A glycine, flanked by a tyrosine and a leucine, left a stretch of strand backbone open at the binding site. The target was coenzyme PQQ synthesis protein D (PqqD) from Magnetospirillum gryphiswaldense, and the binder was a nanobody.

Target sequence: MPTVTPHSIVDQATGPLAVEVSGEVVLMSLERGHYYGLDDIGSHIWSQVAQPVRVADLVARLAADYDGDPAVIESDVLDLLNRLLDHGLLELRTPPPAG

Starting nanobody: DVQLVESGGGLVQAGGSLRVSCAASGRTSSIYATGWFRQAPGKEREFVAAIRLSGGRTYYADSVKGRFTISRDSAKNTVYLQMNSLKPEDTAVYYCAAQPEYLGFFSAEPEDYDYWGQGTQVTVSS

The predicted pose of the binder on its target:
């Protein structure tokens, strides 16, 4: 089962439609037929994965921007990215390691 | 540690209106969004509507857009679903559900909701 780790390289999936409304991103996954929303920090993270990025680098950038505990930021970011992956909103660019 | 209690279900004629309520108690500070799902016999639970507790943004399934209105009374920790122009296909058990905070992520998927009420029956007759 694929999961996002700090060593993963991720970016936005190409299938979902995205529209910004009043500073929030509304996403529609054609594969699942449901829609999702991102605000504040979530919208910022979404913009940062518009191109492939290593998760560890993303976390480091967010920790500098938001003055939070880096371990908490990492845990929260991984939770979000894994949810985005599970819903087909994110792509994993790093091949699975052998074994 | 979060309890959700629905009320206001019942029998109503097609074309009529009904309002259902969801009262939240317990550790409600961890809730990002509260919403409604419904389940007709033999069908999966489907998303109906939700409201984000910060900012008040609302979300609706296409099948109910324009007919249903979700709203919130923060003083009472209560979310309402006003259902107008009801159709027999709206007949279902309506469940209140709450989604925890994930960095501003909203989802219309039931798997992202940790807390569920007991359900309230809405029956729309011809």
């Amino acid at each position: 089962m694929p999961t996002v780790t700090p060593h993963s390289i991720v970016d936005q999936a190409t299938g979902p439609l995205a529209v910004e409304v009043s500073g929030e991103v509304v996403l529609m996954s054609l594969e699942r037929g449901h829609y999702y929303g991102l605000d504040d920090i979530g919208s910022h993270i979404w913009s940062q994965v518009a191109q492939p990025v290593r998760v560890a680098d993303l976390v480091a950038r967010l920790a500098a921007d938001y003055d939070g505990d880096p371990a908490v930021i990492e845990s929260d970011v991984l939770d979000l990215l894994n949810r985005l992956l599970d819903h087909g909103l994110l792509e994993l660019r790093t091949p699975p390691p052998a074994g | 540690d979060v309890q959700l209690v629905e009320s206001g279900g019942g029998l109503v004629q097609a074309g009529g209106s009904l309002r259902v309520s969801c009262a939240a108690s317990g550790r409600t500070s961890s809730i990002y969004a509260t919403g409604w799902f419904r389940q007709a016999p033999g069908k999966e639970r489907e998303f109906v509507a939700a409201i984000r507790l910060s900012g008040g943004r609302t979300y609706y399934a296409d099948s109910v857009k324009g007919r249903f209105t979700i709203s919130r009374d923060s003083a009472k920790n209560t979310v309402y679903l006003q259902m107008n122009s009801l159709k027999p296909e709206d007949t279902a058990v309506y469940y209140c559900a709450a989604q925890p905070e994930y960095l501003g992520f909203f989802s219309a998927e039931p798997e992202d909701y940790d807390y569920w009420g007991q359900g309230t029956q809405v029956t729309v007759s011809s």

Every structure and outcome here was computed from a model of the interface, and none was measured. Numbering runs sequentially along each chain, without an antibody scheme, and all edits were to the binder.

That glycine, target Gly37, shared a backbone hydrogen bond with Phe106 in the binder's third variable loop, CDR3. Neighbouring Phe105 lay between the target's strand (Tyr36, Leu38) and a helix (Leu80, Arg83, Leu84, His87). From CDR2, Arg52 and Arg57 formed salt bridges with target Glu24. This nanobody served as the first working design, the running best on which each trial was built and against which it was judged.

## Trial 1

Phe106Leu came out far behind in the prediction. The CDR3 phenylalanine had rested against target Gly37, whereas the leucine variant could not be placed reliably. A flat ring may have covered the glycine better in this version of the loop, but there were no new contacts to confirm that.

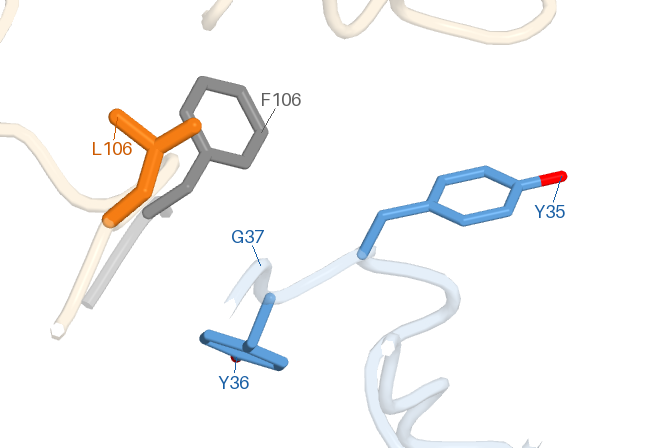
Phe106Leu, with the old side chain in gray, the new one in orange, and target Tyr35, Tyr36 and Gly37 in blue. These views use one predicted model apiece and draw its polar contacts as dashes; only those that persist from model to model count as bonds in the text.

## Trial 2

Arg52Ile/Phe106Leu also fell far behind, with no dependable model of the complex. Isoleucine could not supply the salt bridges that CDR2's Arg52 had made with target Glu24 and Asp39. Since Phe106Leu alone had already cost the pose, the price of losing that charge remained unknown.

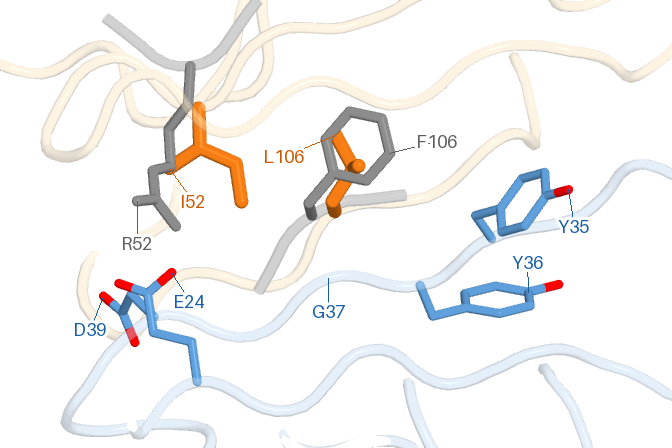
Arg52Ile and Phe106Leu, with target Glu24, Gly37 and Asp39.

## Trial 3

The prediction put Phe105Ile/Phe106Trp/Glu109Arg far behind. Together these CDR3 edits shrank the side chain between strand and helix, enlarged the ring over target Gly37, and reversed the charge of a glutamate hydrogen-bonded to target His34 and Tyr36. No trustworthy pose emerged, and no single edit could be blamed.

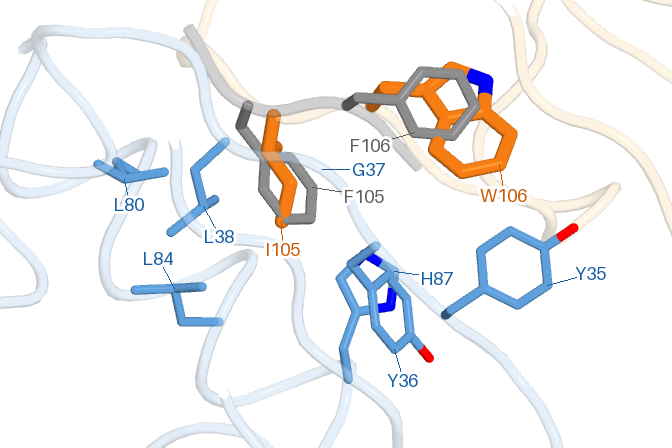
Phe105Ile and Phe106Trp among target Tyr36, Gly37, Leu38, Leu80 and Leu84.

## Trial 4

Leu103Val finished far behind the working design. This CDR3 leucine had nestled against target Ile41, Asp76, Val77 and Leu80, its backbone bonded to that of Gly42. Valine branches close to the main chain and may have restricted the loop's shape, though the variant's placement was too uncertain to tell.

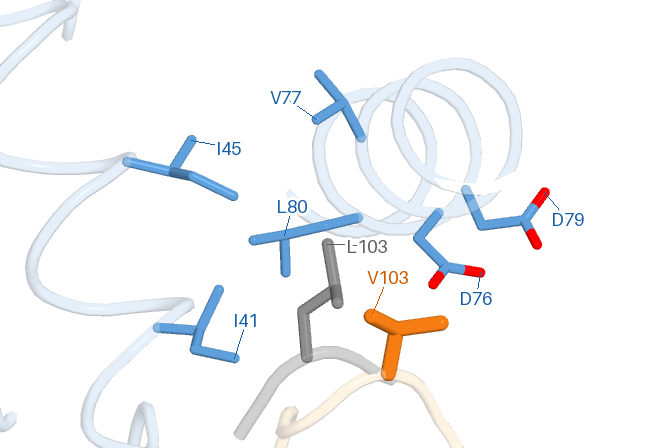
Leu103Val beside target Ile41, Asp76, Val77 and Leu80.

## Trial 5

With Tyr59Glu/Ala108Lys, the binder came out far behind and lacked a reliable pose. Tyr59 in CDR2 had leaned on target Tyr35, while Ala108 in CDR3 had only grazed His34 and Tyr35. Charged side chains may have suited this aromatic patch poorly, but their effects were not separated.

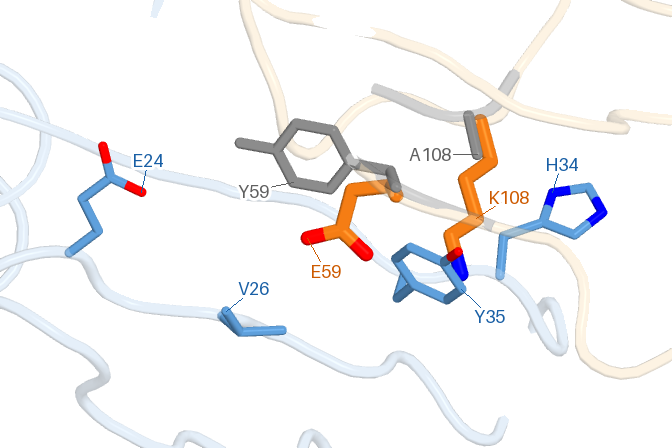
Tyr59Glu and Ala108Lys laid onto the earlier design's pose, near target Glu24, Val26, His34 and Tyr35.

## Trial 6

Glu109Phe trailed by a wide margin in the prediction. The glutamate had hydrogen-bonded to target His34 and Tyr36 and also lain against His87. A phenyl ring cannot make those bonds, which plausibly explained why no convincing complex was found.

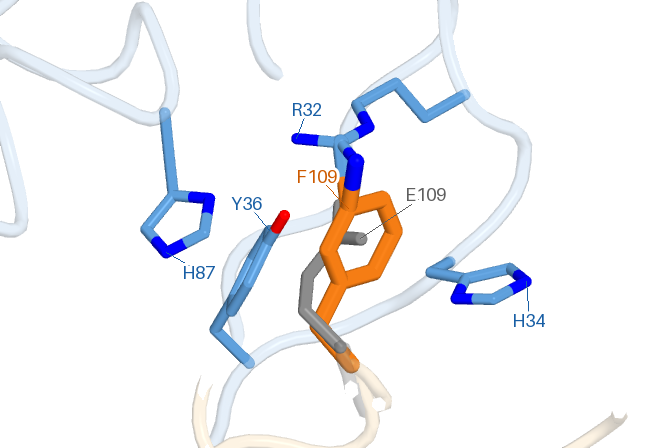
Glu109Phe with target Arg32, His34, Tyr36 and His87.

## Trial 7

Gln99Leu/Leu103Gly came out ahead and became the working design. Position 99, early in CDR3, had no lasting target contact before or after. Gly103 gave up the leucine's packing and its backbone bond to target Gly42, merely brushing Asp39 and Leu80. Binder Tyr32 and Arg52 lost their links to target Asp39, and Tyr102 its hydrogen bond to Arg83.

In return, binder Phe105 reached target Leu89, and Ala108 settled against Tyr35. A more flexible loop may have seated itself better, though neither edit could be credited alone.

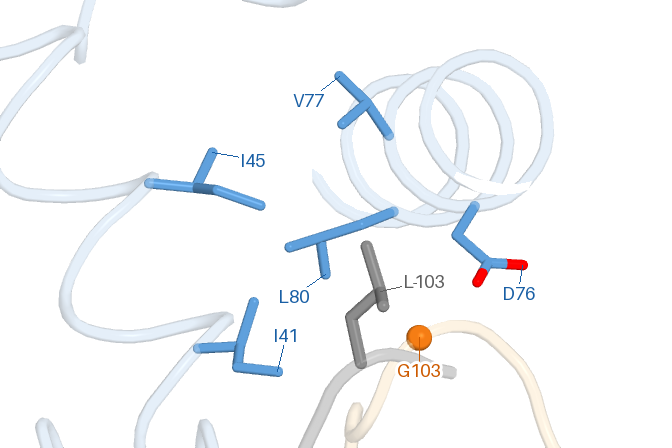
Leu103Gly beside target Ile41, Asp76, Val77 and Leu80.

## Trial 8

Arg57Lys/Ala108Val came out behind in the prediction. Lys57 in CDR2 kept the salt bridge to target Glu24. Val108, however, lost the alanine's backbone bond and packing with target Tyr35 and only skimmed His34. Binder Phe105 also left target Leu38, and Glu101 approached the like-charged Asp39. These costs apparently outweighed new hydrogen bonds to target Arg83 and His34.

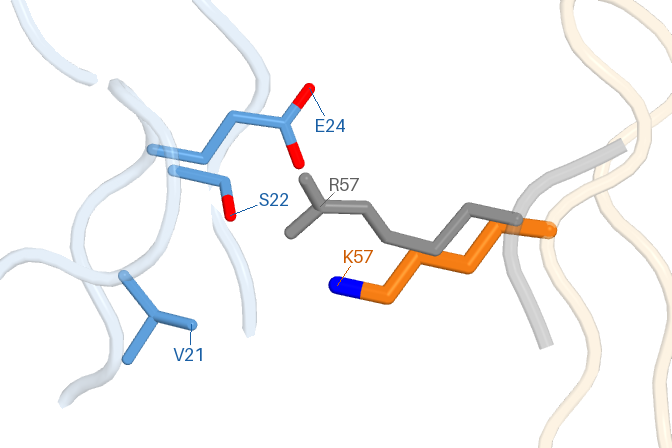
Arg57Lys near target Val21, Ser22 and Glu24.

## Trial 9

Tyr59Phe/Ser107Met landed far behind, without a credible pose. Tyr59 had been in faint contact with target Tyr35, and the small CDR3 serine had sat against Tyr36. Methionine may have crowded the strand, or the loss of either hydroxyl may have mattered.

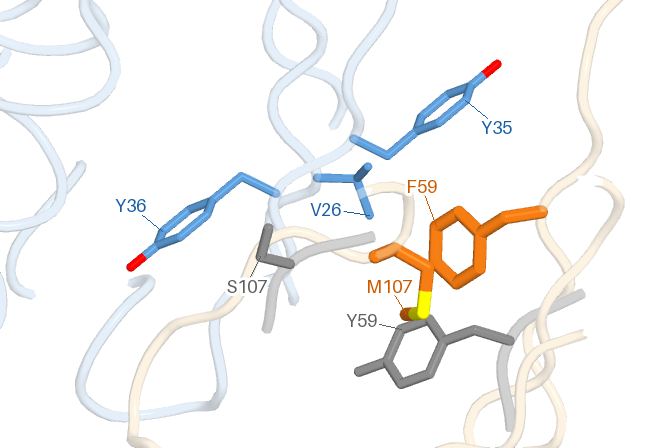
Tyr59Phe and Ser107Met with target Val26, Tyr35 and Tyr36.

## Trial 10

The prediction left Gly104Trp/Ser107Tyr/Glu109Thr far behind. Gly104 had bonded backbone to backbone with target Asp39, Ser107 had touched Tyr36, and Glu109 had by now formed a salt bridge with target Arg32. Bulky rings along the strand and the missing charge were both plausible costs, but the complex was too uncertain to distinguish them.

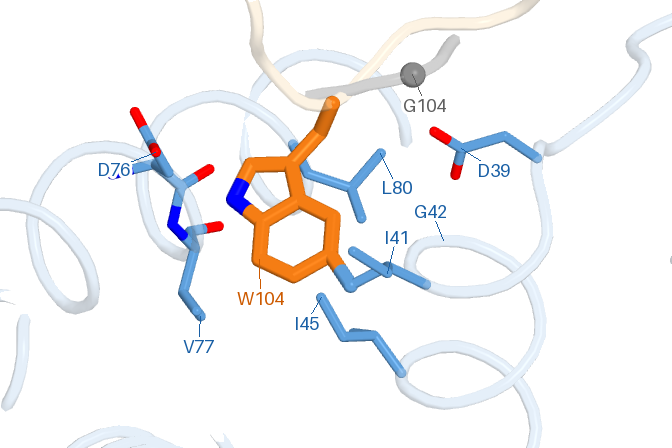
Gly104Trp among target Asp39, Ile41, Gly42 and Leu80.

## Trial 11

Tyr59His came out far behind. Where the tyrosine had scarcely met target Tyr35, histidine formed a hydrogen bond to it, and binder Tyr102 regained its bond to target Arg83. The contacts did not explain the result, a reminder that added hydrogen bonds need not improve a design.

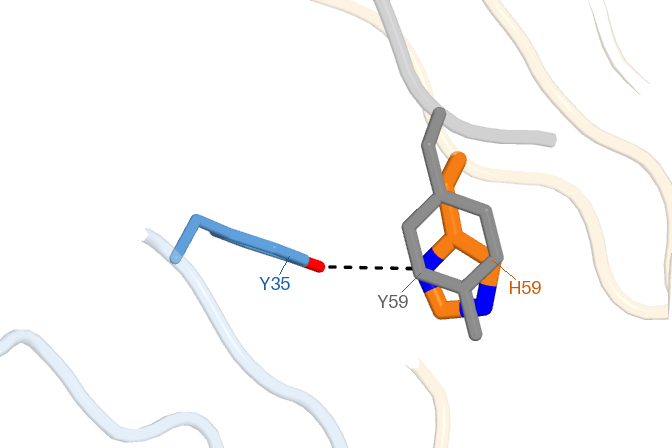
Tyr59His next to target Tyr35.

## Trial 12

Tyr102His/Gly104Asp/Phe106Leu dropped far behind and could not be docked with confidence. Tyr102 had lain against target Asp79 and Arg83, Gly104 had bonded to the backbone of Asp39, and Phe106 had covered Tyr35 and Gly37. With helix and strand contacts edited together, the cause stayed unresolved.

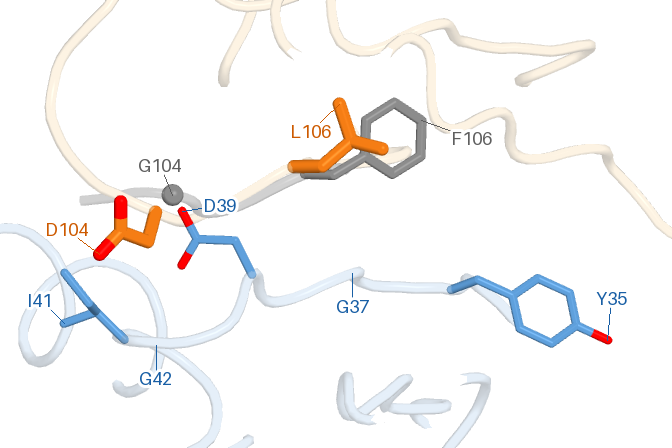
Gly104Asp and Phe106Leu with target Tyr35, Gly37 and Asp39.

## Trial 13

Ala108Thr came out far ahead in the prediction and was carried forward. Threonine preserved the alanine's backbone bond and packing with target Tyr35. Its hydroxyl added hydrogen bonds to target His34 and the backbone of Tyr35, and its own backbone also bonded to His34. Valine, similar in shape but without a hydroxyl, had made none of these bonds in trial 8, albeit alongside another edit. The gain therefore probably came from a small polar group that matched the strand's edge.

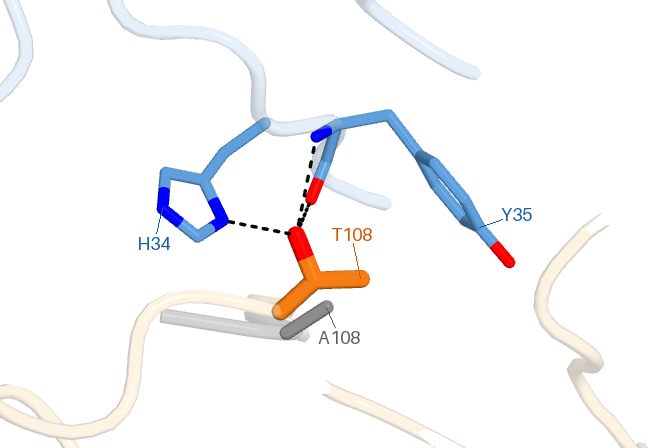
Ala108Thr beside target His34 and Tyr35.

## Trial 14

Phe105Ser fell far behind the new working design. The ring had filled a largely hydrophobic pocket lined by target Tyr36, Leu38, Leu80, Arg83, Leu84, His87 and Leu89. With small, polar serine there, no reliable pose remained. This single edit suggested that the phenylalanine anchored the loop.

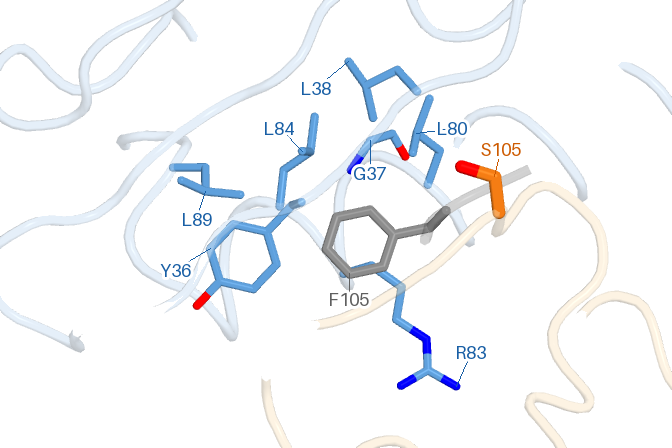
Phe105Ser laid onto the earlier design's pose, among target Tyr36, Leu38, Leu80, Leu84 and Leu89.

## Trial 15

Ser54Arg came out about level and was not kept. Neither side chain at this CDR2 position engaged the target steadily, so the added charge apparently found no partner.

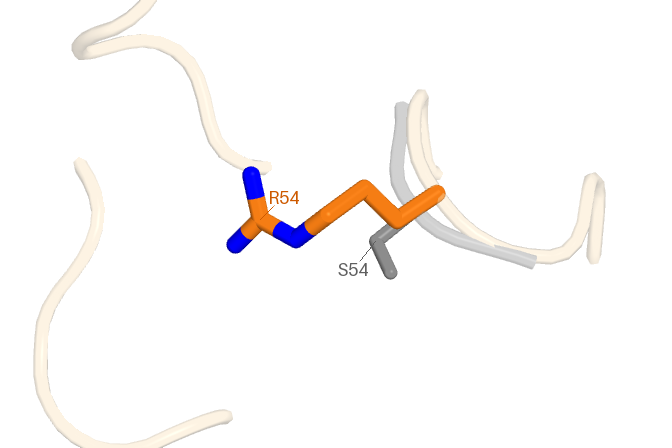
Ser54Arg, with no target residue near enough to draw.

## Trial 16

Thr34Ile/Gly103Leu/Phe106Leu roughly tied with the working design, which stayed in place. Binder position 34, in CDR1, made no steady contact either way. Leu103 now met target Arg83, and Leu106 retained the backbone bond and packing at Gly37, which binder Tyr59 also reached. Against that, Gly104 lost its bond to target Asp39, Phe105 its contact with Leu89, and Asp112 its salt bridge to Arg83. Leucine at 106 was thus tolerated here, unlike in trial 1, suggesting that its effect depended on the surrounding sequence.

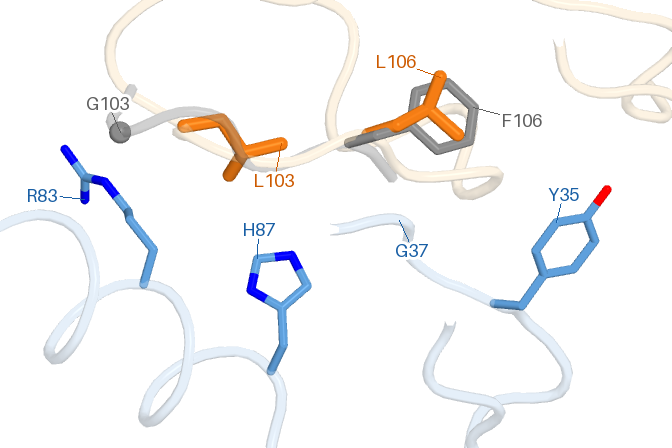
Gly103Leu and Phe106Leu with target Tyr35, Gly37, Arg83 and His87.

## Trial 17

Leu53Arg left the prediction essentially unchanged and was set aside. This CDR2 position had no persistent target contact as either leucine or arginine, which probably explained its indifference.

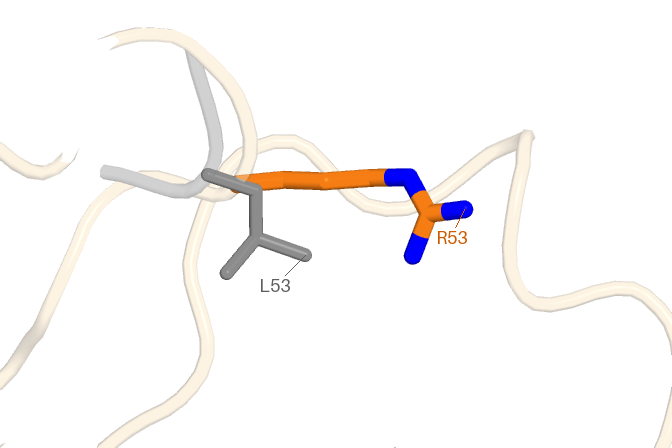
Leu53Arg, with no target residue within drawing range.

## Trial 18

Glu101Pro/Tyr102Thr/Gly104Glu moved ahead in the prediction, and all three edits entered the working design. Position 101 still made no steady contact. Where Tyr102 had leaned on target Arg83, Thr102 bonded to it through its backbone and rested against Asp79. Glu104 lost the glycine's backbone bond to target Asp39 and put a like charge near it, ordinarily a penalty. Proline and threonine may have shaped the loop well enough to compensate, but no edit was tested alone.

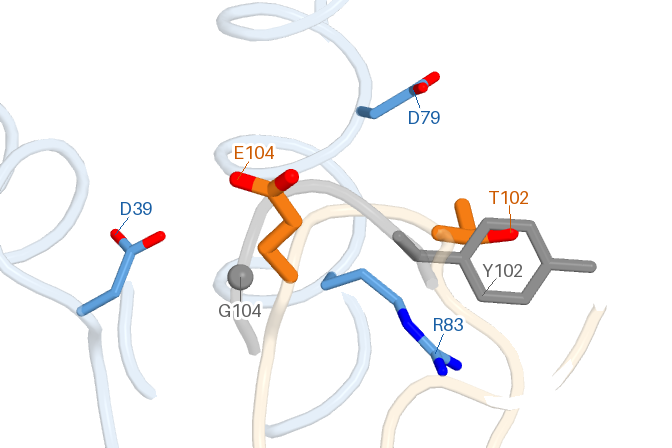
Tyr102Thr and Gly104Glu with target Asp39, Asp79 and Arg83.

## Trial 19

Leu99Tyr/Phe106Val came out far behind. Tyr99 gained a hydrogen bond to target Arg83, and CDR2 picked up packing against Glu24, Gly37 and Asp39. Val106 kept the backbone bond but no longer covered target Tyr35 and Gly37. Binder Phe105 also slipped from target Leu84 and Leu89, and Thr102 from Asp79. The peripheral gains seemingly could not repay looser central packing.

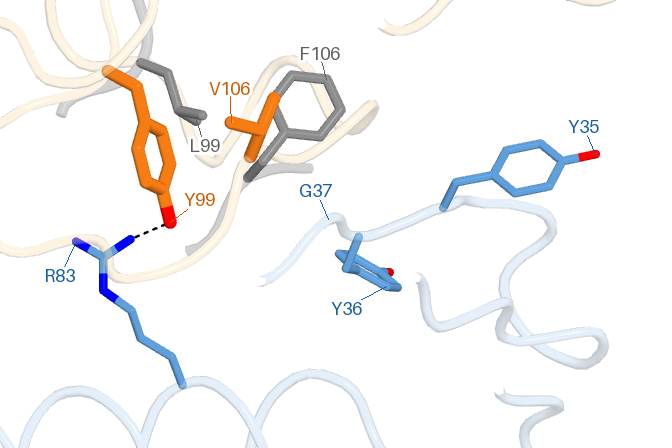
Leu99Tyr and Phe106Val with target Tyr35, Tyr36, Gly37 and Arg83.

## The resulting design

The best design came from trial 18 and carried Gln99Leu/Glu101Pro/Tyr102Thr/Leu103Gly/Gly104Glu/Ala108Thr. It came out far ahead of the starting nanobody, with a confidently predicted interface.

Final sequence: DVQLVESGGGLVQAGGSLRVSCAASGRTSSIYATGWFRQAPGKEREFVAAIRLSGGRTYYADSVKGRFTISRDSAKNTVYLQMNSLKPEDTAVYYCAALPPTGEFFSTEPEDYDYWGQGTQVTVSS

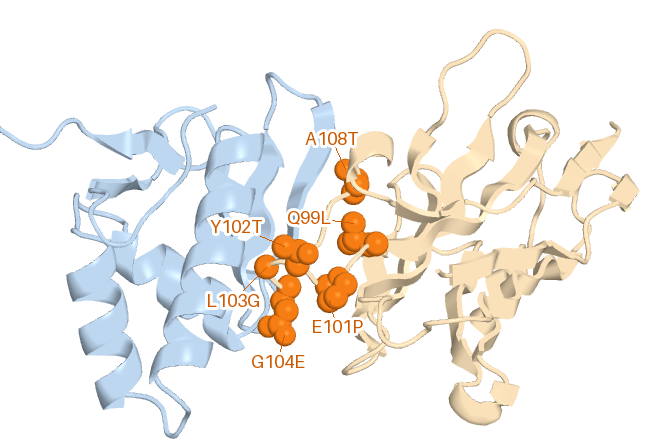
The whole final complex, with the target in pale blue, the binder in pale orange and side chains that differ from the start as orange spheres.

## What the target wanted

The predictions favored a CDR3 that followed the target's strand from His34 to Gly37 while filling the pocket beside it. On the binder, that meant a large hydrophobic ring at 105, preferably phenylalanine at 106 over the target's glycine, and threonine at 108 to hydrogen-bond with target His34 and Tyr35. That threonine was the only gain traced to a single edit.

Around this core, the predictions favored binder Tyr59 beside target Tyr35, and Glu109 as a polar partner for target Arg32 and Tyr36. The best design also kept a small Ser107 and salt bridges from binder Arg52 and Arg57 to Glu24 and from binder Asp112 to Arg83, although none of these was tested alone. Positions 99 and 101 to 104 accepted remodelling in particular combinations, while arginine at 53 or 54 added nothing.

The predictions argued against serine at 105, phenylalanine at 109, histidine at 59 and valine at 103. Combined edits also cast doubt on bulk at 107 and on valine at 106 or 108. Extra hydrogen bonds at the rim did not rescue designs whose modelled packing against the strand and pocket had loosened.